# Tuning a helical minibinder against a Streptomyces STAS domain protein

The starting design is a small three-helix binder that lays its second helix across a STAS domain-containing protein from Streptomyces. Nothing here was measured in the lab: the structures and the effect of each swap all come from computation.

Target: MPPARSAADPPRGATSRSPGSALRIHRPDGATVLELHGEIDIAAANRCLPEFDAATGTPGARVVVDLTHVTFFDCSGLRLLCRAHRRLLDLDGRLTVVCAQPLTLRVLRAARLMAVLRPVATLEQALAPATGPASGPPPAPSRTGAARGRP

Starting binder: FREIFMSLSKKEKRQFYIGLEDFLDEYKDFLEESGEFSEEEIDELKSEMERNYEEMEELLKAEQ

Here is the predicted structure of the unmutated complex.
């Protein structure tokens, strides 16, 4: 039994603000976790969009999208992830995706987004080893082809 | 995508198809802005996704 690192952290007031049962929000370790539940189709994705935009609109934000409890995930869900990724990149934040479900991973892989989104298997992995913000040297390119000086 | 699509129920196949149709419009832009792909790779990946979309459409027609 690990020691309770969040023993003084009752999640009621800090995490559940979603009107639908498809999205739960909590903020461990200074990150915002967007926990999706159930079937993520186009209607569910559109319903989640305001909360995703709110979480990804903060400069330097660390956002985790947890897909552990998702039972159906289609390209509407991919659009949510891609939009969140772009918004955080623009604001010097970071998106991490938690997914261990084979079917959902197949969707990510088929869309060729594994190299972009790089999902991890557990929330613990998403939160713990991140070594904090990227205060070291930045990646060599700024991820724009024009900025690298290549043709 | 075929393997994923074939594993889905009939209801799920229709939802998946609709979601892909909606995603296609943004897919190219996302690939470009990610910085992970060359222009040639982006063209190839977009074409592959369009073929996946067409294949799903055909599979849905075959199942009615």
């Amino acid at each position: 039994m690990p020691p309770a690192r969040s023993a003084a952290d009752p999640p009621r007031g800090a995490t559940s603000r979603s009107p639908g049962s498809a999205l739960r929000i909590h903020r461990p370790d200074g990150a915002t976790v967007l926990e999706l539940h159930g079937e993520i189709d186009i209607a569910a994705a559109n319903r989640c969009l305001p909360e995703f935009d709110a979480a990804t609109g903060t400069p330097g934000a660390r956002v985790v999208v947890d897909l552990t409890h998702v039972t159906f995930f289609d390209c509407s869900g991919l659009r949510l992830l891609c939009r969140a990724h772009r918004r955080l990149l623009d604001l010097d934040g970071r998106l991490t995706v938690v997914c261990a479900q084979p079917l959902t991973l197949r969707v990510l892989r088929a869309a060729r987004l594994m190299a972009v989104l790089r999902p991890v298997a557990t929330l613990e992995q998403a939160l713990a080893p991140a070594t904090g913000p990227a205060s070291g040297p930045p990646p060599a390119p700024s991820r724009t082809g024009a900025a690298r000086g290549r043709p | 995508f075929r393997e994923i699509f074939m594993s889905l129920s009939k209801k799920e196949k229709r939802q998946f198809y609709i979601g892909l149709e909606d995603f296609l419009d943004e897919y190219k832009d996302f690939l470009e802005e990610s910085g992970e792909f060359s222009e040639e790779e982006i063209d190839e990946l977009k074409s592959e996704m369009e073929r996946n979309y067409e294949e799903m459409e055909e599979l849905l027609k075959a199942e009615q």

The binder's F16, L20, F23, Y27 and F30 cover a largely nonpolar strip that includes the target's C75, L78, C82, V107, A111 and L113. Alongside it, binder D22 and E33 form salt bridges with target R79 and R86. At one end, binder L8, E12 and Q15 gather around target F72; at the other, binder S34, E36 and F37 surround target V116.

Each variant is compared with the parent, the best design up to that point.

## 1. G19I and E36A

Together, G19I and E36A are expected to hurt badly. The binder's G19 only grazes target D74, C75 and S76, while E36 rests against V116. The variant cannot be placed reliably. A branched side chain may not fit where glycine lets the helix approach closely, but the second swap could also be responsible.

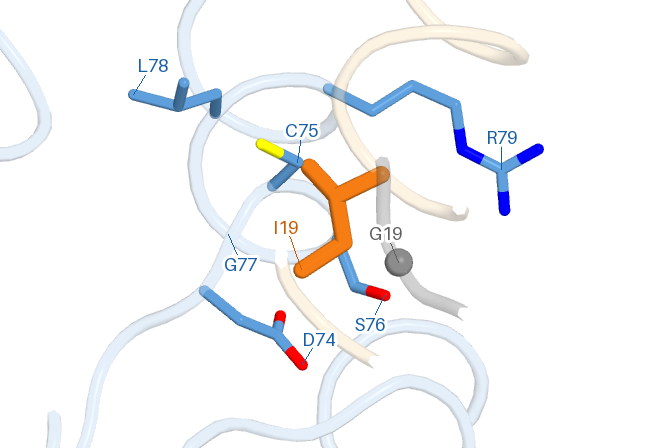
G19I laid onto the parent's pose near target D74, C75 and S76, with the old side chain gray, the new one orange and target residues blue. In every panel, a dashed line is a polar contact in that particular model; some don't hold up in repeat predictions, and the text doesn't count them.

## 2. F23I

Predicted affinity is much lower with F23I. The phenylalanine ring lies among target C75, L78, R79 and C82, and without it no dependable binding position emerges. Isoleucine is hydrophobic too, so the ring's reach and flat shape probably matter.

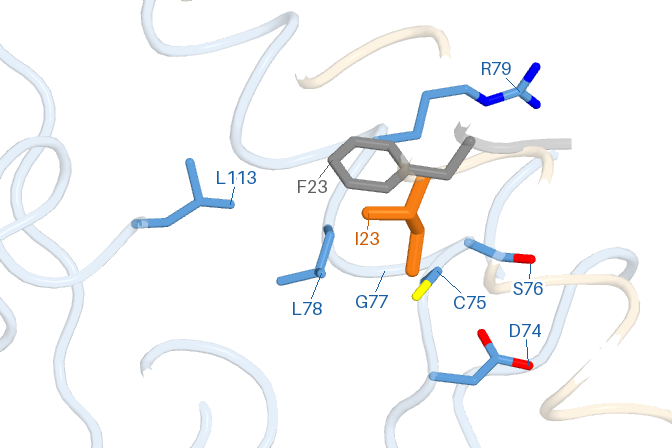
F23I laid onto the parent's pose beside target C75, L78 and R79.

## 3. D22W and F23Q

Combining D22W with F23Q is expected to hurt severely. The binder gives up the acid paired with target R79 and puts a polar amide in the ring's place. Its position on the target becomes uncertain. Losing F23 may be enough to explain this, so we learn little about W22.

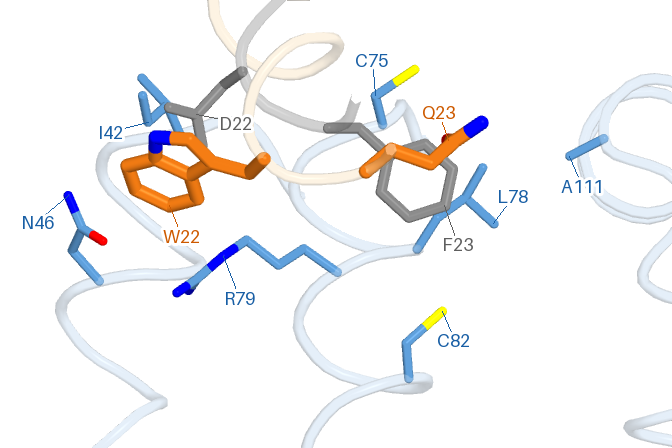
D22W and F23Q with target I42, C75, L78, R79 and C82.

## 4. F1M and L20M

F1M with L20M is expected to help, and this variant becomes the parent. M1 keeps the phenylalanine's contacts with target A110 and A111 but leaves C75, which M20 touches as leucine did. Flexible methionines may settle more easily on this nonpolar patch, though neither swap can be credited alone.

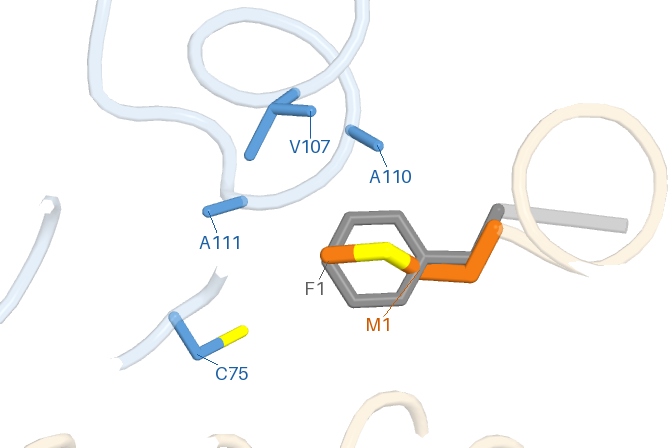
F1M near target C75, V107, A110 and A111.

## 5. E26Q

E26Q leaves predicted affinity about the same, and the parent stays. Glutamine still lies against target R79 but loses the salt bridge, while binder D22 gains contact with that arginine. In this parent, the charge at position 26 seems dispensable.

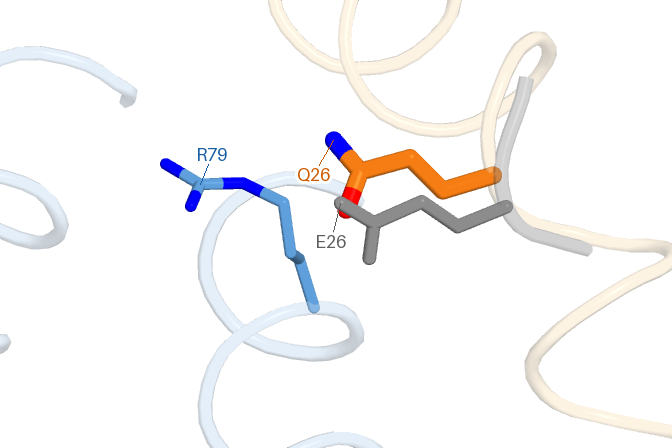
E26Q beside target R79.

## 6. Q15S

With Q15S, predicted affinity is much higher, and the swap is carried forward. The parent's glutamine only skims target D41, F72 and D74. Serine hydrogen-bonds to D74 and to the backbone of I42, and the backbone of binder F16 also gains a hydrogen bond to D74.

The shorter side chain probably lets the helix seat against this polar spot. That appears to outweigh losing the bridge from binder D22 to R79 and the contact between binder F23 and C82.

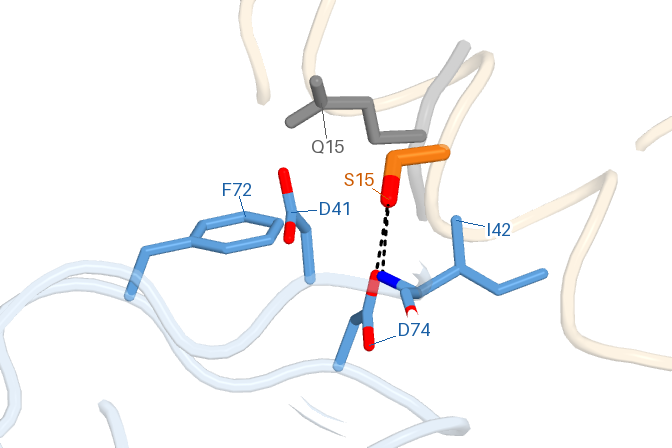
Q15S among target D41, I42, F72 and D74.

## 7. E12M

E12M is expected to hurt. Methionine keeps the glutamate's contact with target F72 and also reaches E39, while binder Y27 loses its packing against A111. Extra contact near an aromatic ring evidently does not guarantee a better interface.

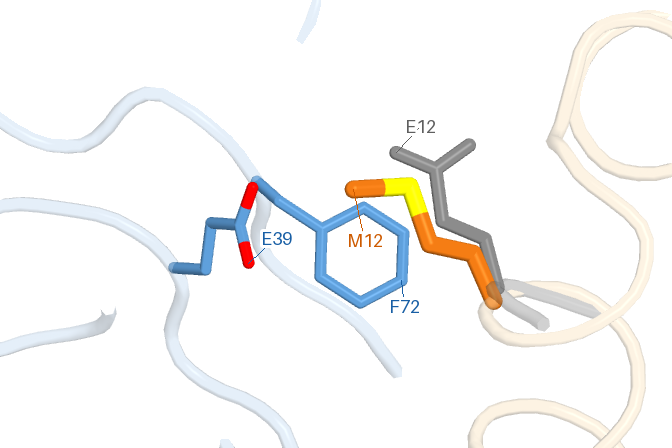
E12M with target E39 and F72.

## 8. L8W and E33Q

Predicted affinity is far lower for L8W with E33Q. Tryptophan stays on target F72 and extends to D74. Q33 trades the R86 salt bridge for hydrogen bonds to D90 and the R86 backbone, and binder D29 loses its own bridge to R86. Leaving that arginine without these partners may be costly, as may the bulk at position 8.

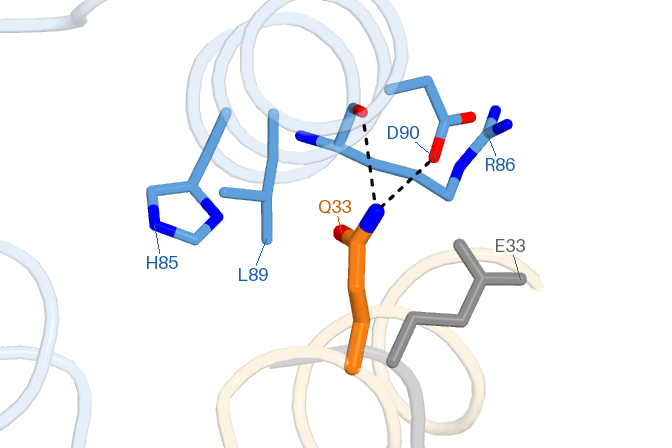
E33Q near target H85, R86, L89 and D90.

## 9. F30L

F30L lowers predicted affinity. Leucine still meets target C82, H85, R86 and V116 but no longer reaches L113, and binder E26 slips off C82. The smaller side chain probably underfills this hollow.

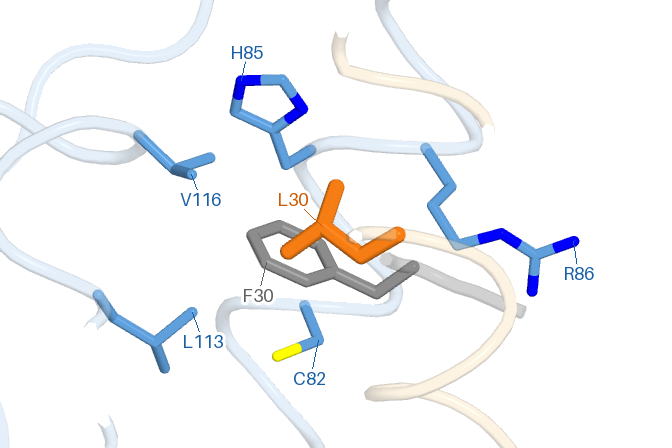
F30L among target C82, H85, R86, L113 and V116.

## 10. L8F and E26R

The pair L8F and E26R is expected to hurt considerably. F8 adds target L103 to its F72 contact. In the current parent, E26 bridges to target R83 and R86, whereas arginine brings positive charge close to R79 and R86. Repulsion is a plausible cause, although the swaps are not tested separately.

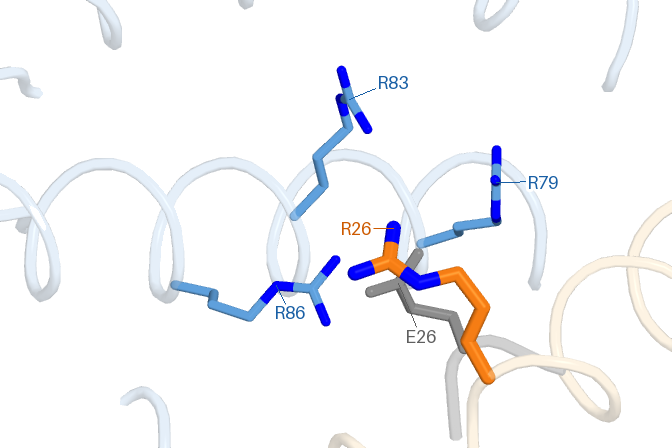
E26R near target R79, R83 and R86, with the parent laid onto the variant's pose.

## 11. L45I

L45I makes no appreciable predicted difference and is not kept. Either side chain, on the binder's third helix, leans against target R112, so this contact seems tolerant of different branching.

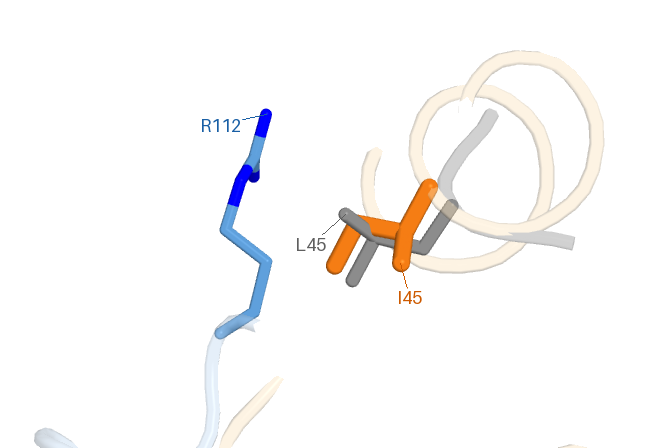
L45I against target R112.

## 12. F37Y

F37Y brings a steep drop in predicted affinity. The loop phenylalanine rests on target V116; tyrosine gives that up and hydrogen-bonds to the backbone of R112. Binder E26 also loses its hold on C82 and R83. Accommodating the hydroxyl may shift the binder at the expense of more useful contacts.

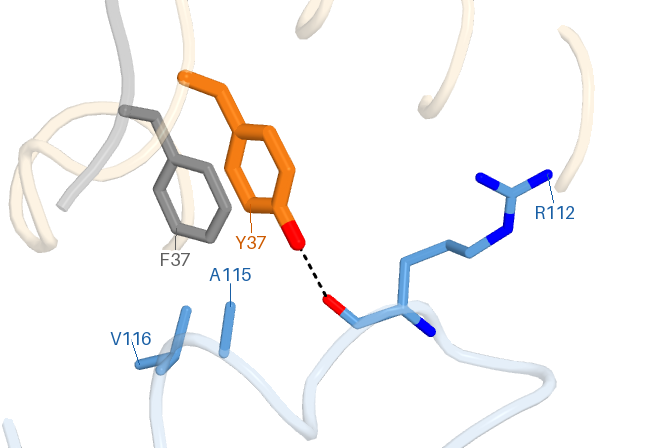
F37Y near target R112, A115 and V116.

## 13. M1N and E33M

M1N plus E33M is expected to hurt greatly, and the resulting arrangement is too uncertain to interpret. Asparagine puts a polar group where methionine covered target A110 and A111, while M33 cannot form the salt bridge to R86. Either change could be responsible.

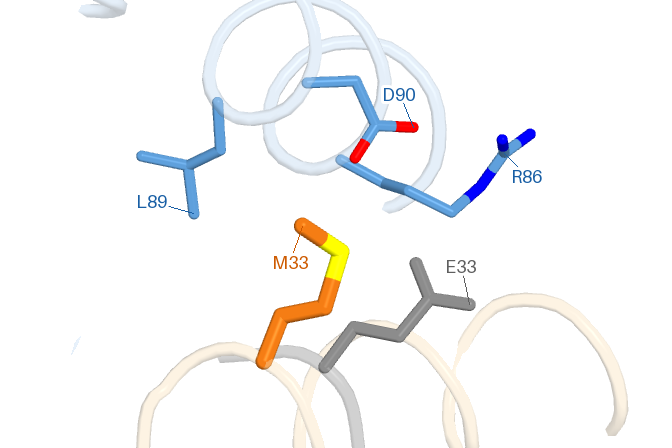
E33M with target R86, L89 and D90.

## 14. S15Q and M20I

Predicted affinity falls sharply with S15Q and M20I. Glutamine touches target D41 and F72, but the serine's hydrogen bonds disappear, as does the one from the binder's F16 backbone to D74. I20 still contacts C75. This agrees with the earlier gain from serine alone, though isoleucine may contribute.

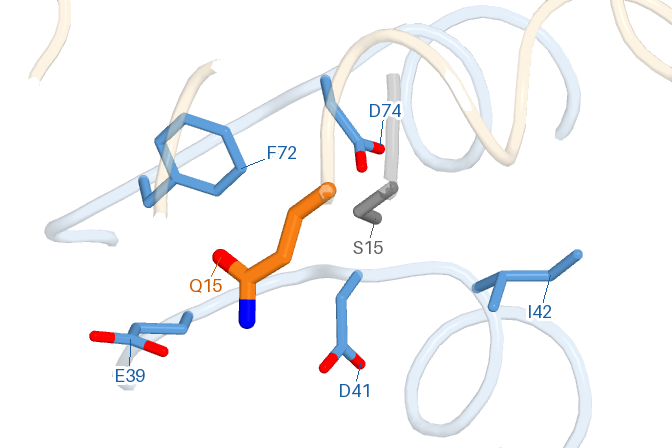
S15Q among target D41, I42, F72 and D74.

## 15. E12Q

E12Q is expected to hurt a great deal. Glutamine touches target F72 just as glutamate does, yet farther along the helix binder E26 loses its C82 contact and R83 salt bridge. The local contacts do not explain so large an effect.

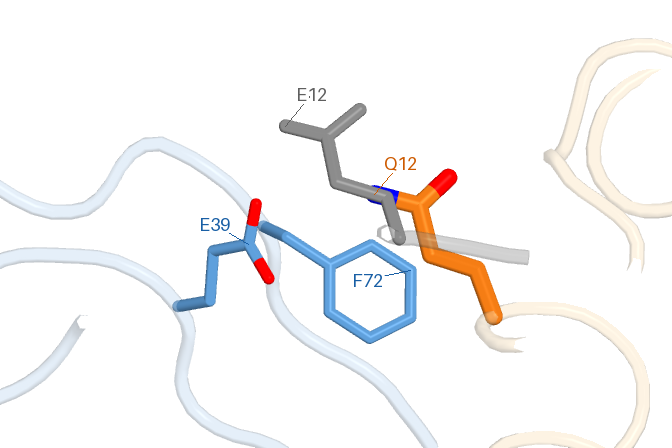
E12Q beside target E39 and F72.

## 16. L8I and D29T

With L8I and D29T, predicted affinity is lower. Isoleucine stays against target F72. Threonine still touches R86 but cannot replace the aspartate's salt bridge, and binder E33 loses its bridge too. Weaker charge pairing is a reasonable explanation, though L8I may share the blame.

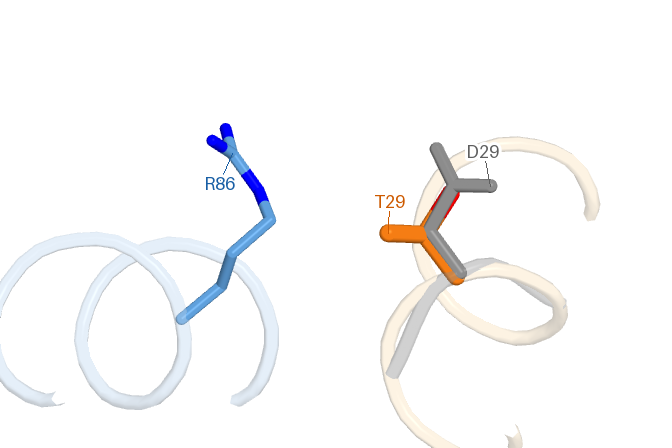
D29T beside target R86, with the parent laid onto the variant's pose.

## 17. E12V

Predicted affinity is much lower for E12V. Valine retains the contact with target F72, but the hydrogen bond from the binder's F16 backbone to D74 is lost. Every replacement tried at position 12 removes a negative charge and fares worse, so that charge may matter, although no salt bridge accounts for it.

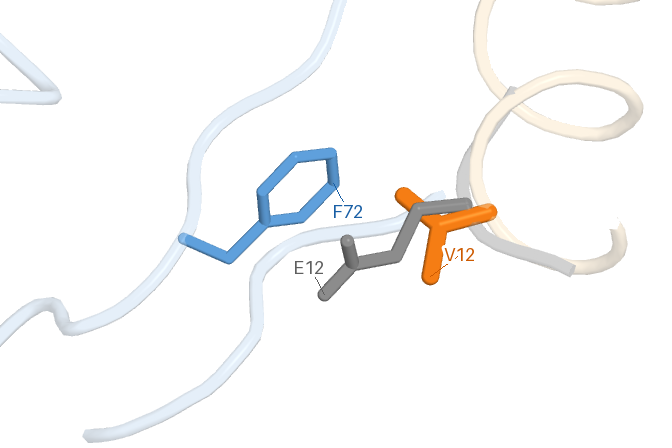
E12V against target F72, with the parent laid onto the variant's pose.

## The resulting design

The best design is variant 6, which carries F1M, L20M and Q15S. Its predicted affinity is much higher than that of the starting binder, and its interface is modelled with confidence.

Final binder: MREIFMSLSKKEKRSFYIGMEDFLDEYKDFLEESGEFSEEEIDELKSEMERNYEEMEELLKAEQ

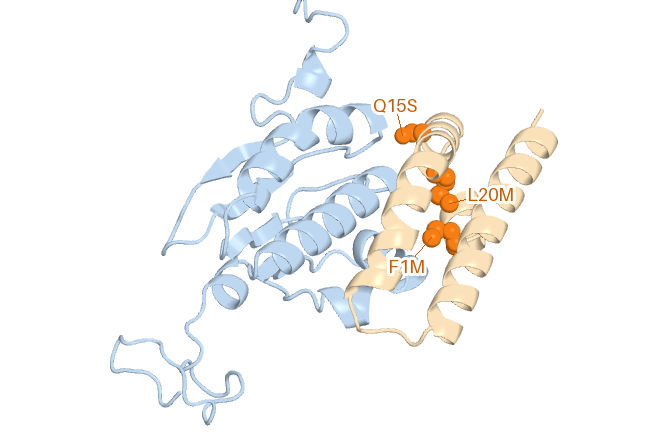
The final complex, with the target pale blue, the binder pale orange and the side chains that differ from the start as orange spheres.

## What this target wants

The predictions favor phenylalanines at binder positions 23, 30 and 37, covering the target from C75 and L78 across to L113 and V116. Smaller aliphatic side chains at 23 or 30, or an added hydroxyl at 37, are expected to hurt. Methionines at 1 and 20 are favored as a pair, while 45 accepts leucine or isoleucine.

Near target I42 and D74, the predictions favor a small hydrogen-bonding serine at binder position 15. They also prefer glutamate at 12, beside target F72, for reasons the contacts leave unclear.

More tentatively, they favor acids at 26, 29 and 33 facing target R83 and R86. That evidence comes from paired swaps, and glutamine at 26 was tolerated before S15 arrived. With the same caution, they argue for keeping L8 and G19, and for avoiding positive charge opposite the target's arginines.